The target is a DUF4286 domain-containing protein from Capnocytophaga.

Target sequence: MYVYNLTAVVEQSVLADWQEWFAAVYEPTLAAQEGLKVRVYKVLGAEEAQFAIHHEMSSTSDLQEFVKGQLQALVNQASKRFGEKVLFFGTTLHLNKEF

Starting minibinder sequence: QEYLSFIFGAGPLSLSVDAPDISGNPEEAEERFDEMEERLDEFEEAASSSKDPFARRLFSKGNPARDSIDAARESVRAFRRRYFAELAQ

Predicted complex (target, then binder):
């Protein structure tokens, strides 16, 4: 099981607009993607609104294609709309242990 | 099949770094690993010198966003080490 963790840090001045975009664009776009499970976590205690978005697939090849294509396009769209008021960084994770 | 992919975005500044195709010539693989580290360094510099104080603060030393760049750099180095260790076998 493989997860792409995308962290979004959102300045308060654009948070409502970003959440509206996320619900109207990000969510529906990815809900249509087969074999993809997405979980959105709000990071507690952070000064800025911070979200950890987990994108889970069972295949590394499929996840890589998704990240380079559709996910990158969504990040680019958000960056164009919100400028530097929304920051993204993401890395690939592999399930190492579970107990 | 191991893969590395990093996305970083800060306004018009965007970075995506993917694992190189290293099935070929080792000299080309070395160039690709160097390119990955160089792009990470360039992104870090650009983000750190951003005109937006919000972006500069989040990419300052000790911030989680900065730690993510450092972790990506170490992942590239670890992947490079494994590639050449396996090639030597």
């Amino acid at each position: 099981m493989y997860v792409y963790n995308l962290t979004a840090v959102v300045e308060q001045s654009v948070l409502a607009d970003w959440q509206e975009w996320f619900a109207a664009v990000y969510e529906p776009t990815l809900a249509a993607q087969e074999g993809l499970k997405v979980r959105v976590y709000k990071v507690l205690g952070a000064e800025e609104a911070q979200f950890a978005i987990h994108h889970e697939m069972s295949s590394t090849s499929d996840l890589q294609e998704f990240v380079k294509g559709q996910l990158q396009a969504l990040v680019n769209q958000a960056s164009k709309r919100f400028g530097e008021k929304v920051l993204f960084f993401g890395t690939t994770l592999h399930l190492n242990k579970e107990f | 099949q191991e893969y590395l992919s990093f996305i970083f975005g800060a306004g018009p500044l965007s970075l995506s770094v993917d694992a190189p195709d290293i099935s070929g010539n080792p000299e080309e693989a070395e160039e690709r690993f160097d390119e990955m580290e160089e792009r990470l360094d360039e992104f870090e510099e650009a983000a750190s010198s951003s005109k937006d104080p919000f972006a500069r603060r989040l990419f300052s030393k000790g911030n989680p966003a900065r730690d993510s760049i450092d972790a990506a750099r170490e992942s590239v180095r670890a992947f490079r080490r494994r590639y050449f260790a396996e090639l030597a076998q």

All structures and binding outcomes here are computed predictions, and none has been measured.

## Step 1: A65G

A65, in the binder's third helix, rests against target F89. Replacing it with glycine is expected to help, and this design becomes the running best. G65 only grazes F89, but binder F59 now reaches that ring, so removing the methyl group may let the neighbors settle around it.

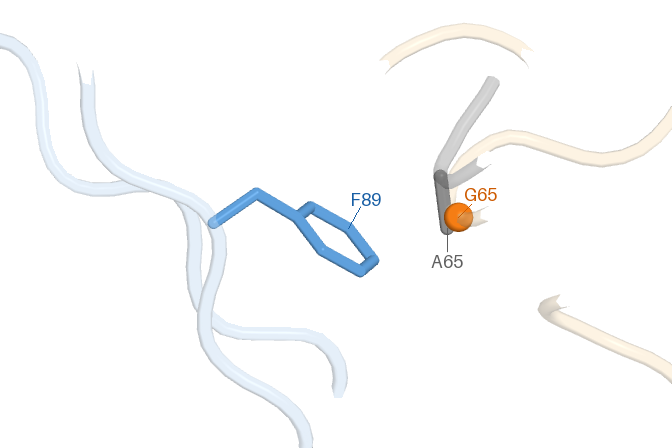
A65G beside target F89, with the old side chain in gray, the new one in orange and target residues in blue. In every panel, a dashed line is a polar contact in that particular model; the text follows the consensus of the predictions, so the two can differ.

## Step 2: S68A

Binder S68, in the same helix, also touches target F89. With alanine here, predicted affinity is about the same, and the running best stands. A68 keeps the contact, though binder F59 loses its own with F89. The serine hydroxyl seems to add little.

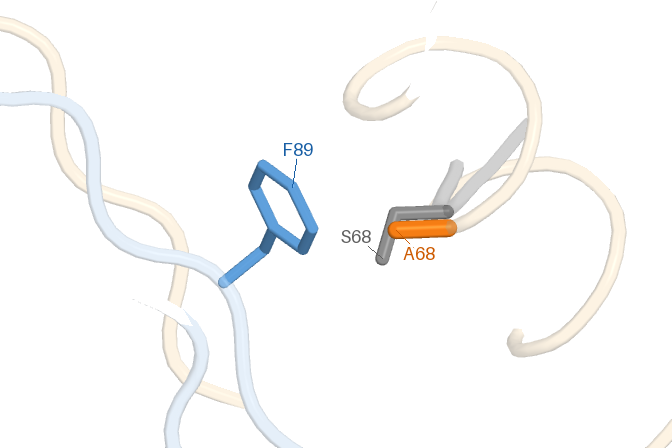
S68A next to target F89.

## Step 3: D52N/R57L

Binder loop residue D52 forms a salt bridge with target K85 while lying against the like-charged E84. R57, in the second helix, pairs with target E48. The double change ranks worse and is dropped. No reliable bound arrangement emerges. Losing the salt bridges is a plausible cause, but the two effects cannot be separated.

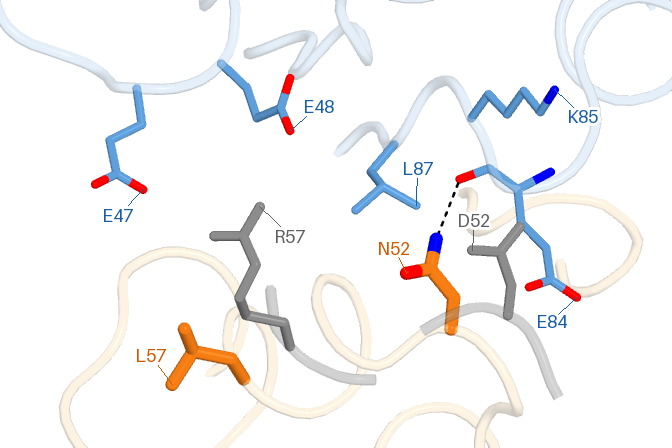
D52N/R57L with target E47, E48, E84, K85 and L87.

## Step 4: Q1M/F8Y/D52N

Binder Q1 brushes target T60, F8 in the first strand lies against target F89, and D52 sits by target E84 and K85. Together these changes are expected to reduce affinity, so none is kept. M1 has no lasting contact, Y8 stays on F89, and N52 trades the salt bridge for hydrogen bonds to E84. Binder A55 also leaves E84, and F59 leaves target L87. The new hydrogen bonds apparently do not make up for the losses.

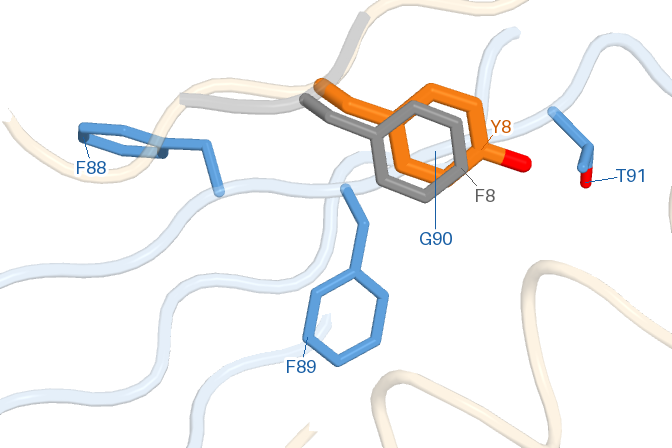
F8Y among target F88, F89, G90 and T91.

## Step 5: F54P

F54, in the binder's second helix, nestles among target V9, E11, E48, K85 and L87. Predicted affinity is lower with proline, and the binder cannot be placed with confidence. Proline removes a broad aromatic surface and may also distort the helix. F54 stays.

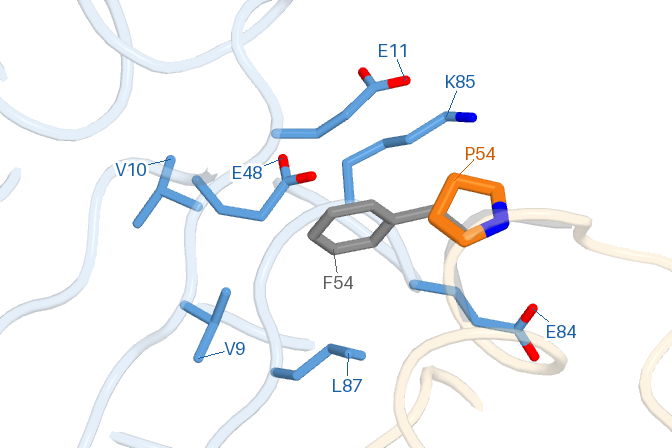
F54P laid onto the earlier design's pose, with target V9, V10, E11, E48, E84, K85 and L87.

## Step 6: F59L

Further along that helix, binder F59 touches target L87 and F89. The leucine variant ranks worse and is set aside. L59 makes no consistent target contact, although binder A10 now meets L87. Leucine is hydrophobic too, but probably lacks the reach to span this patch.

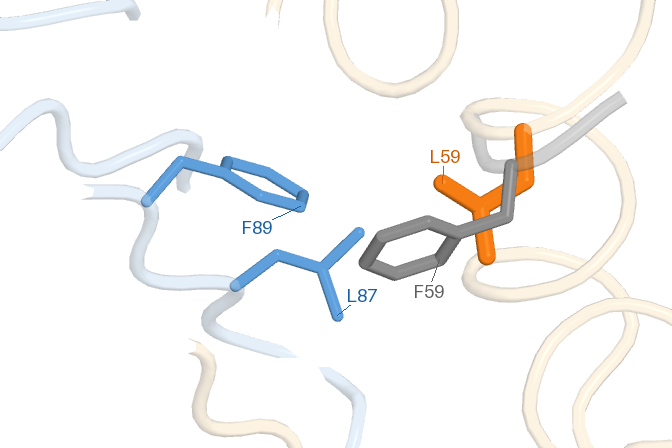
F59L near target L87 and F89.

## Step 7: F8M

Binder F8 lies against the ring of target F89. Methionine is expected to hurt, so F8 remains. M8 still touches F89, which suggests that a flexible chain is a poor substitute for a rigid, flat ring.

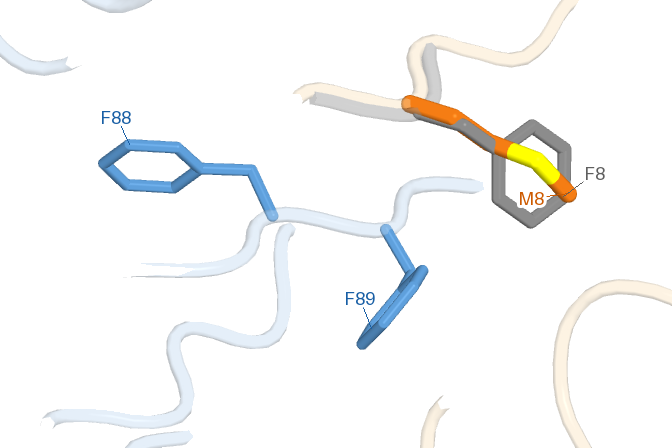
F8M beside target F88 and F89.

## Step 8: F6L/L13Q/F54S

Binder F6, in the first strand, rests on target T91, while L13, in the second, skims target E84. F54 occupies its site by target V9 and L87. Predicted affinity is far lower, and the set is discarded. No dependable pose is found. Putting a small polar serine in place of F54 is a likely contributor, though the other changes may share the blame.

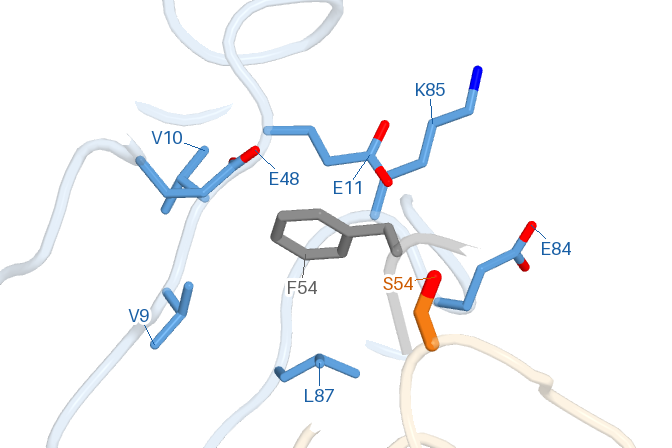
F54S with target V9, V10, E11, E48, E84, K85 and L87.

## Step 9: F6W/I7N/F54V

Alongside the changes at F6 and F54, this step alters binder I7, which touches target Y4, V67 and L71 and makes backbone hydrogen bonds to Y4 and G90. The combination ranks far worse and is not kept. Its placement on the target is uncertain, so contacts cannot explain the result. One possibility is that valine is too small to stand in for F54.

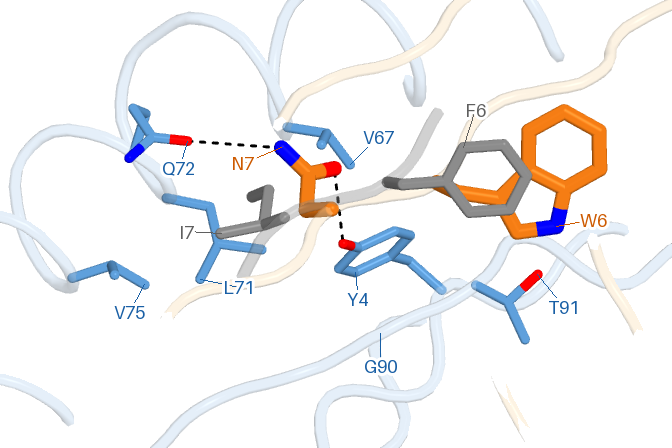
F6W/I7N with target Y4, V67, L71, Q72, V75, G90 and T91.

## Step 10: I7T/L58I/E74A

Binder I7 sits against target Y4, V67 and L71, and L58, in the second helix, covers target V9 and L87. E74, in the third helix, has no regular target partner. This trio is expected to enhance affinity and becomes the running best.

T7 gives up isoleucine's hydrophobic contacts but hydrogen-bonds to Y4 and keeps the backbone bond to G90. I58 retains leucine's partners, and A74 stays off the target. Binder F54 gains target V10, while F6 loses T91. Threonine may suit the site because it combines a strand-friendly branched shape with a hydroxyl, but no single change can be credited.

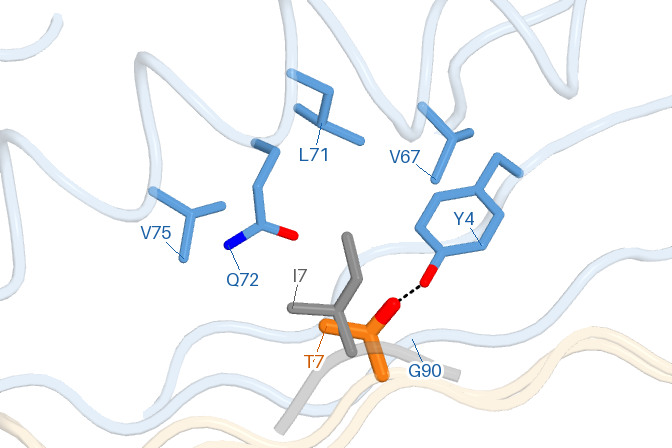
I7T among target Y4, V67, L71, Q72, V75 and G90.

## Step 11: I58T

The newly installed binder I58 contacts target V9 and L87. Threonine here is expected to hurt, and isoleucine stays. T58 holds on to L87 but loses V9, probably because it is too short and polar for this hydrophobic patch.

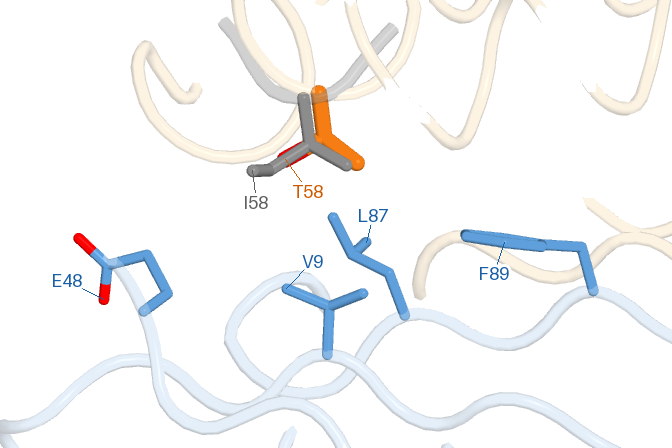
I58T with target V9, E48, L87 and F89.

## Step 12: G9A

Binder G9, in the first strand, pairs with target F88 through a backbone hydrogen bond. With alanine, predicted affinity is higher, and the change is carried forward. A9 preserves that bond and adds packing against F88. Its methyl group likely fills a small gap, and may also steady the strand.

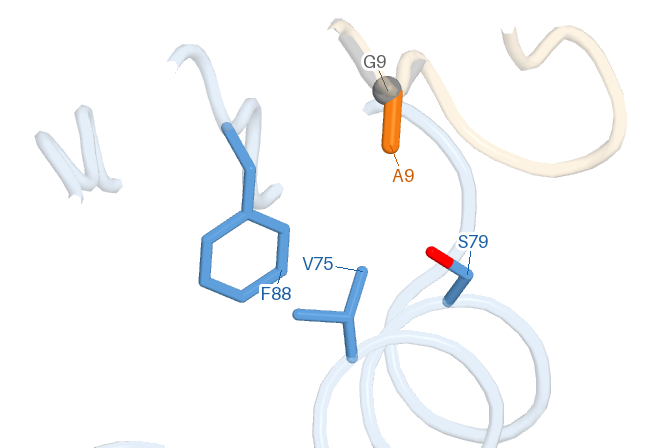
G9A near target V75, S79 and F88.

## Step 13: A10R/F54V

Binder A10 lightly touches target E84 and L87, while F54 spans target V9, V10, E11, E48, K85 and L87. The pair ranks far worse, leaving the running best unchanged. As with every replacement of F54 so far, no trustworthy pose results. Losing the ring probably matters, though the bulky arginine could also interfere.

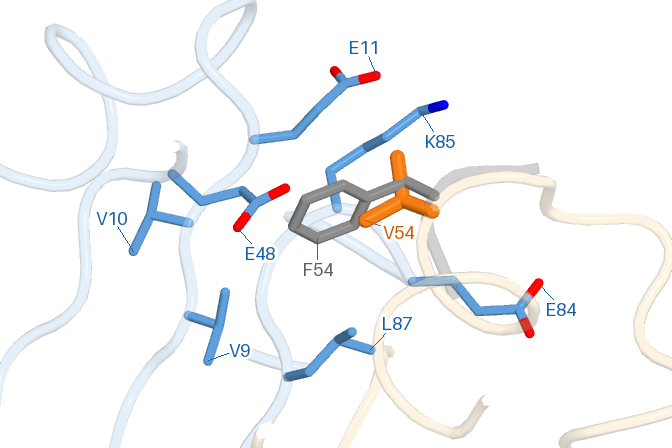
F54V laid onto the earlier design's pose, with target V9, V10, E11, E48, E84, K85 and L87.

## Step 14: S5A

Binder S5, in the first strand, makes a hydrogen bond involving the backbone with target T91. Alanine is expected to help and joins the running best. A5 itself only brushes target Y4, G90, T91 and T92. However, binder Y3 gains packing with target L63 and a backbone hydrogen bond to T92, and F6 returns to T91. The benefit may come from better seating of this whole end of the binder.

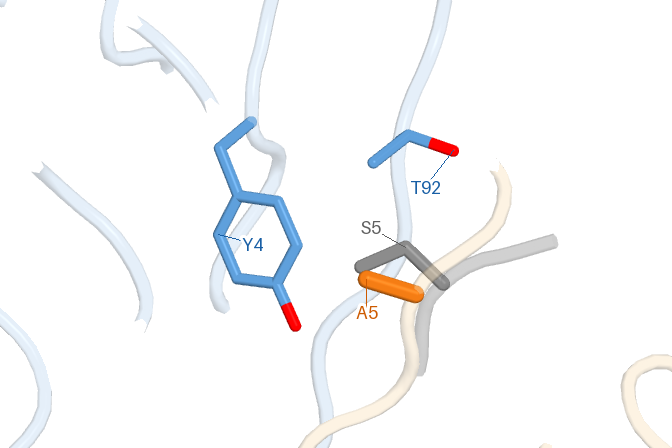
S5A beside target Y4 and T92.

## Step 15: L13K

Binder L13 has no persistent target contact in the running best. The lysine variant ranks worse and is dropped. K13 forms a salt bridge with target E84, and binder D18 packs against target K68. Yet Y3 loses its bond to T92, F6 leaves T91, and T7 stops packing on Y4. The new charge pair seems to come at the cost of the first strand's fit.

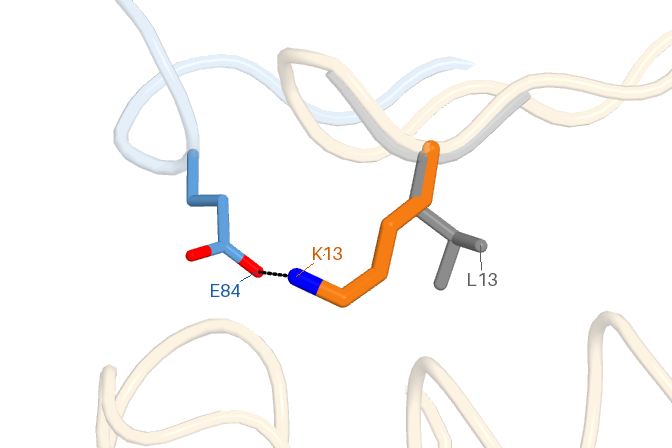
L13K next to target E84.

## Step 16: F8Q

Binder F8 still rests on target F89. Glutamine is expected to reduce affinity sharply, so it is not adopted. Q8 touches F89, but binder Y3 loses its bond to T92 and F54 loses V10. A polar amide is likely a poor match for the aromatic surface, with effects that spread along the interface.

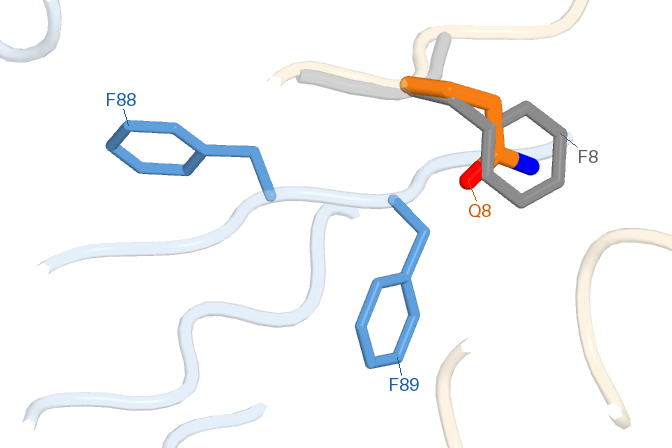
F8Q beside target F88 and F89.

## Step 17: F8L/D18H/R57N

Binder F8 contacts target F89, while D18, in the second strand, and R57 form salt bridges with target K68 and E48 respectively. Predicted affinity is much lower, and all three changes are abandoned.

L8 stays on F89, H18 merely packs against K68, and N57 falls out of contact. Binder I58 gains F89, but D52 nears the like-charged target E11, and Y3 and T7 lose contacts. Giving up the ring and the charge pairs at once could explain the drop, though their shares are unknown.

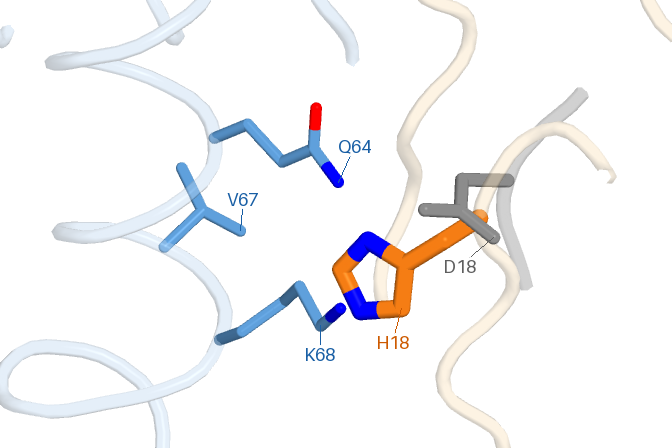
D18H with target Q64, V67 and K68.

## Step 18: S16L/K51P

Binder S16, in the second strand, just reaches target Q72, and loop residue K51 has no stable target contact. The pair ranks better and is kept. L16 lies against target K68, plausibly along the nonpolar part of its side chain. P51 stays off the target but may stiffen its loop. Binder Y3 shifts its packing from T92 to V67, P12 meets E84, and A55 leaves L87. Either change could account for the gain.

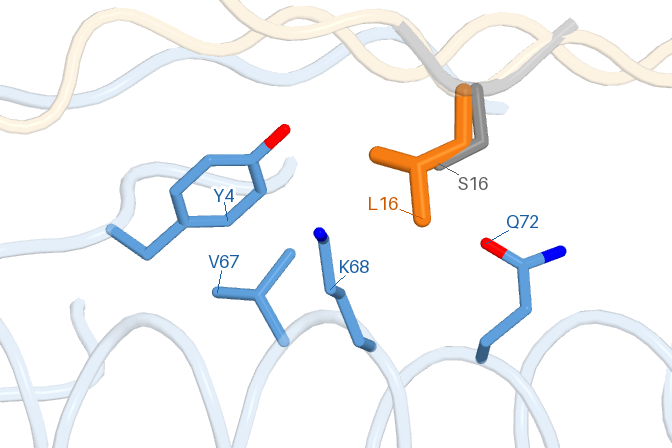
S16L among target Y4, V67, K68 and Q72.

## The final design

The design from step 18 is the overall best. It carries S5A/I7T/G9A/S16L/K51P/L58I/A65G/E74A, ranks far better than the start, and has a confidently predicted interface.

Final sequence: QEYLAFTFAAGPLSLLVDAPDISGNPEEAEERFDEMEERLDEFEEAASSSPDPFARRIFSKGNPGRDSIDAARASVRAFRRRYFAELAQ

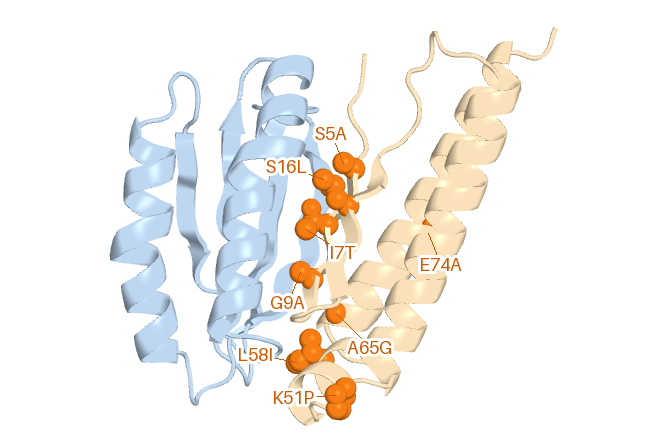
The whole final complex, with the target in pale blue, the binder in pale orange and side chains that differ from the start as orange spheres.

## What this target wants from a binder

The predictions favor a binder strand that pairs with the target's F88 to T92 stretch, with binder Y3 resting on the target helix from T60 to V67. Along that strand they favor alanine at positions 5 and 9 and phenylalanine at 8, facing target F89. Threonine at 7 can hydrogen-bond to target Y4, though it was only tested with other changes.

The binder's second helix supplies a hydrophobic face for target V9, L87 and F89. Here the predictions favor phenylalanine at 54 and 59, and isoleucine over threonine at 58. Small residues suit 65 and 68, near F89. Around the edges, the best design pairs binder D18, D52 and R57 with target K68, K85 and E48, and rests L16 on K68, although none of these was tested alone.

The predictions argue against replacing the rings at 8, 54 and 59, making position 58 polar, or stripping away the existing charge pairs. They also disfavor lysine at 13, where a new salt bridge comes with a poorer fit along the first strand.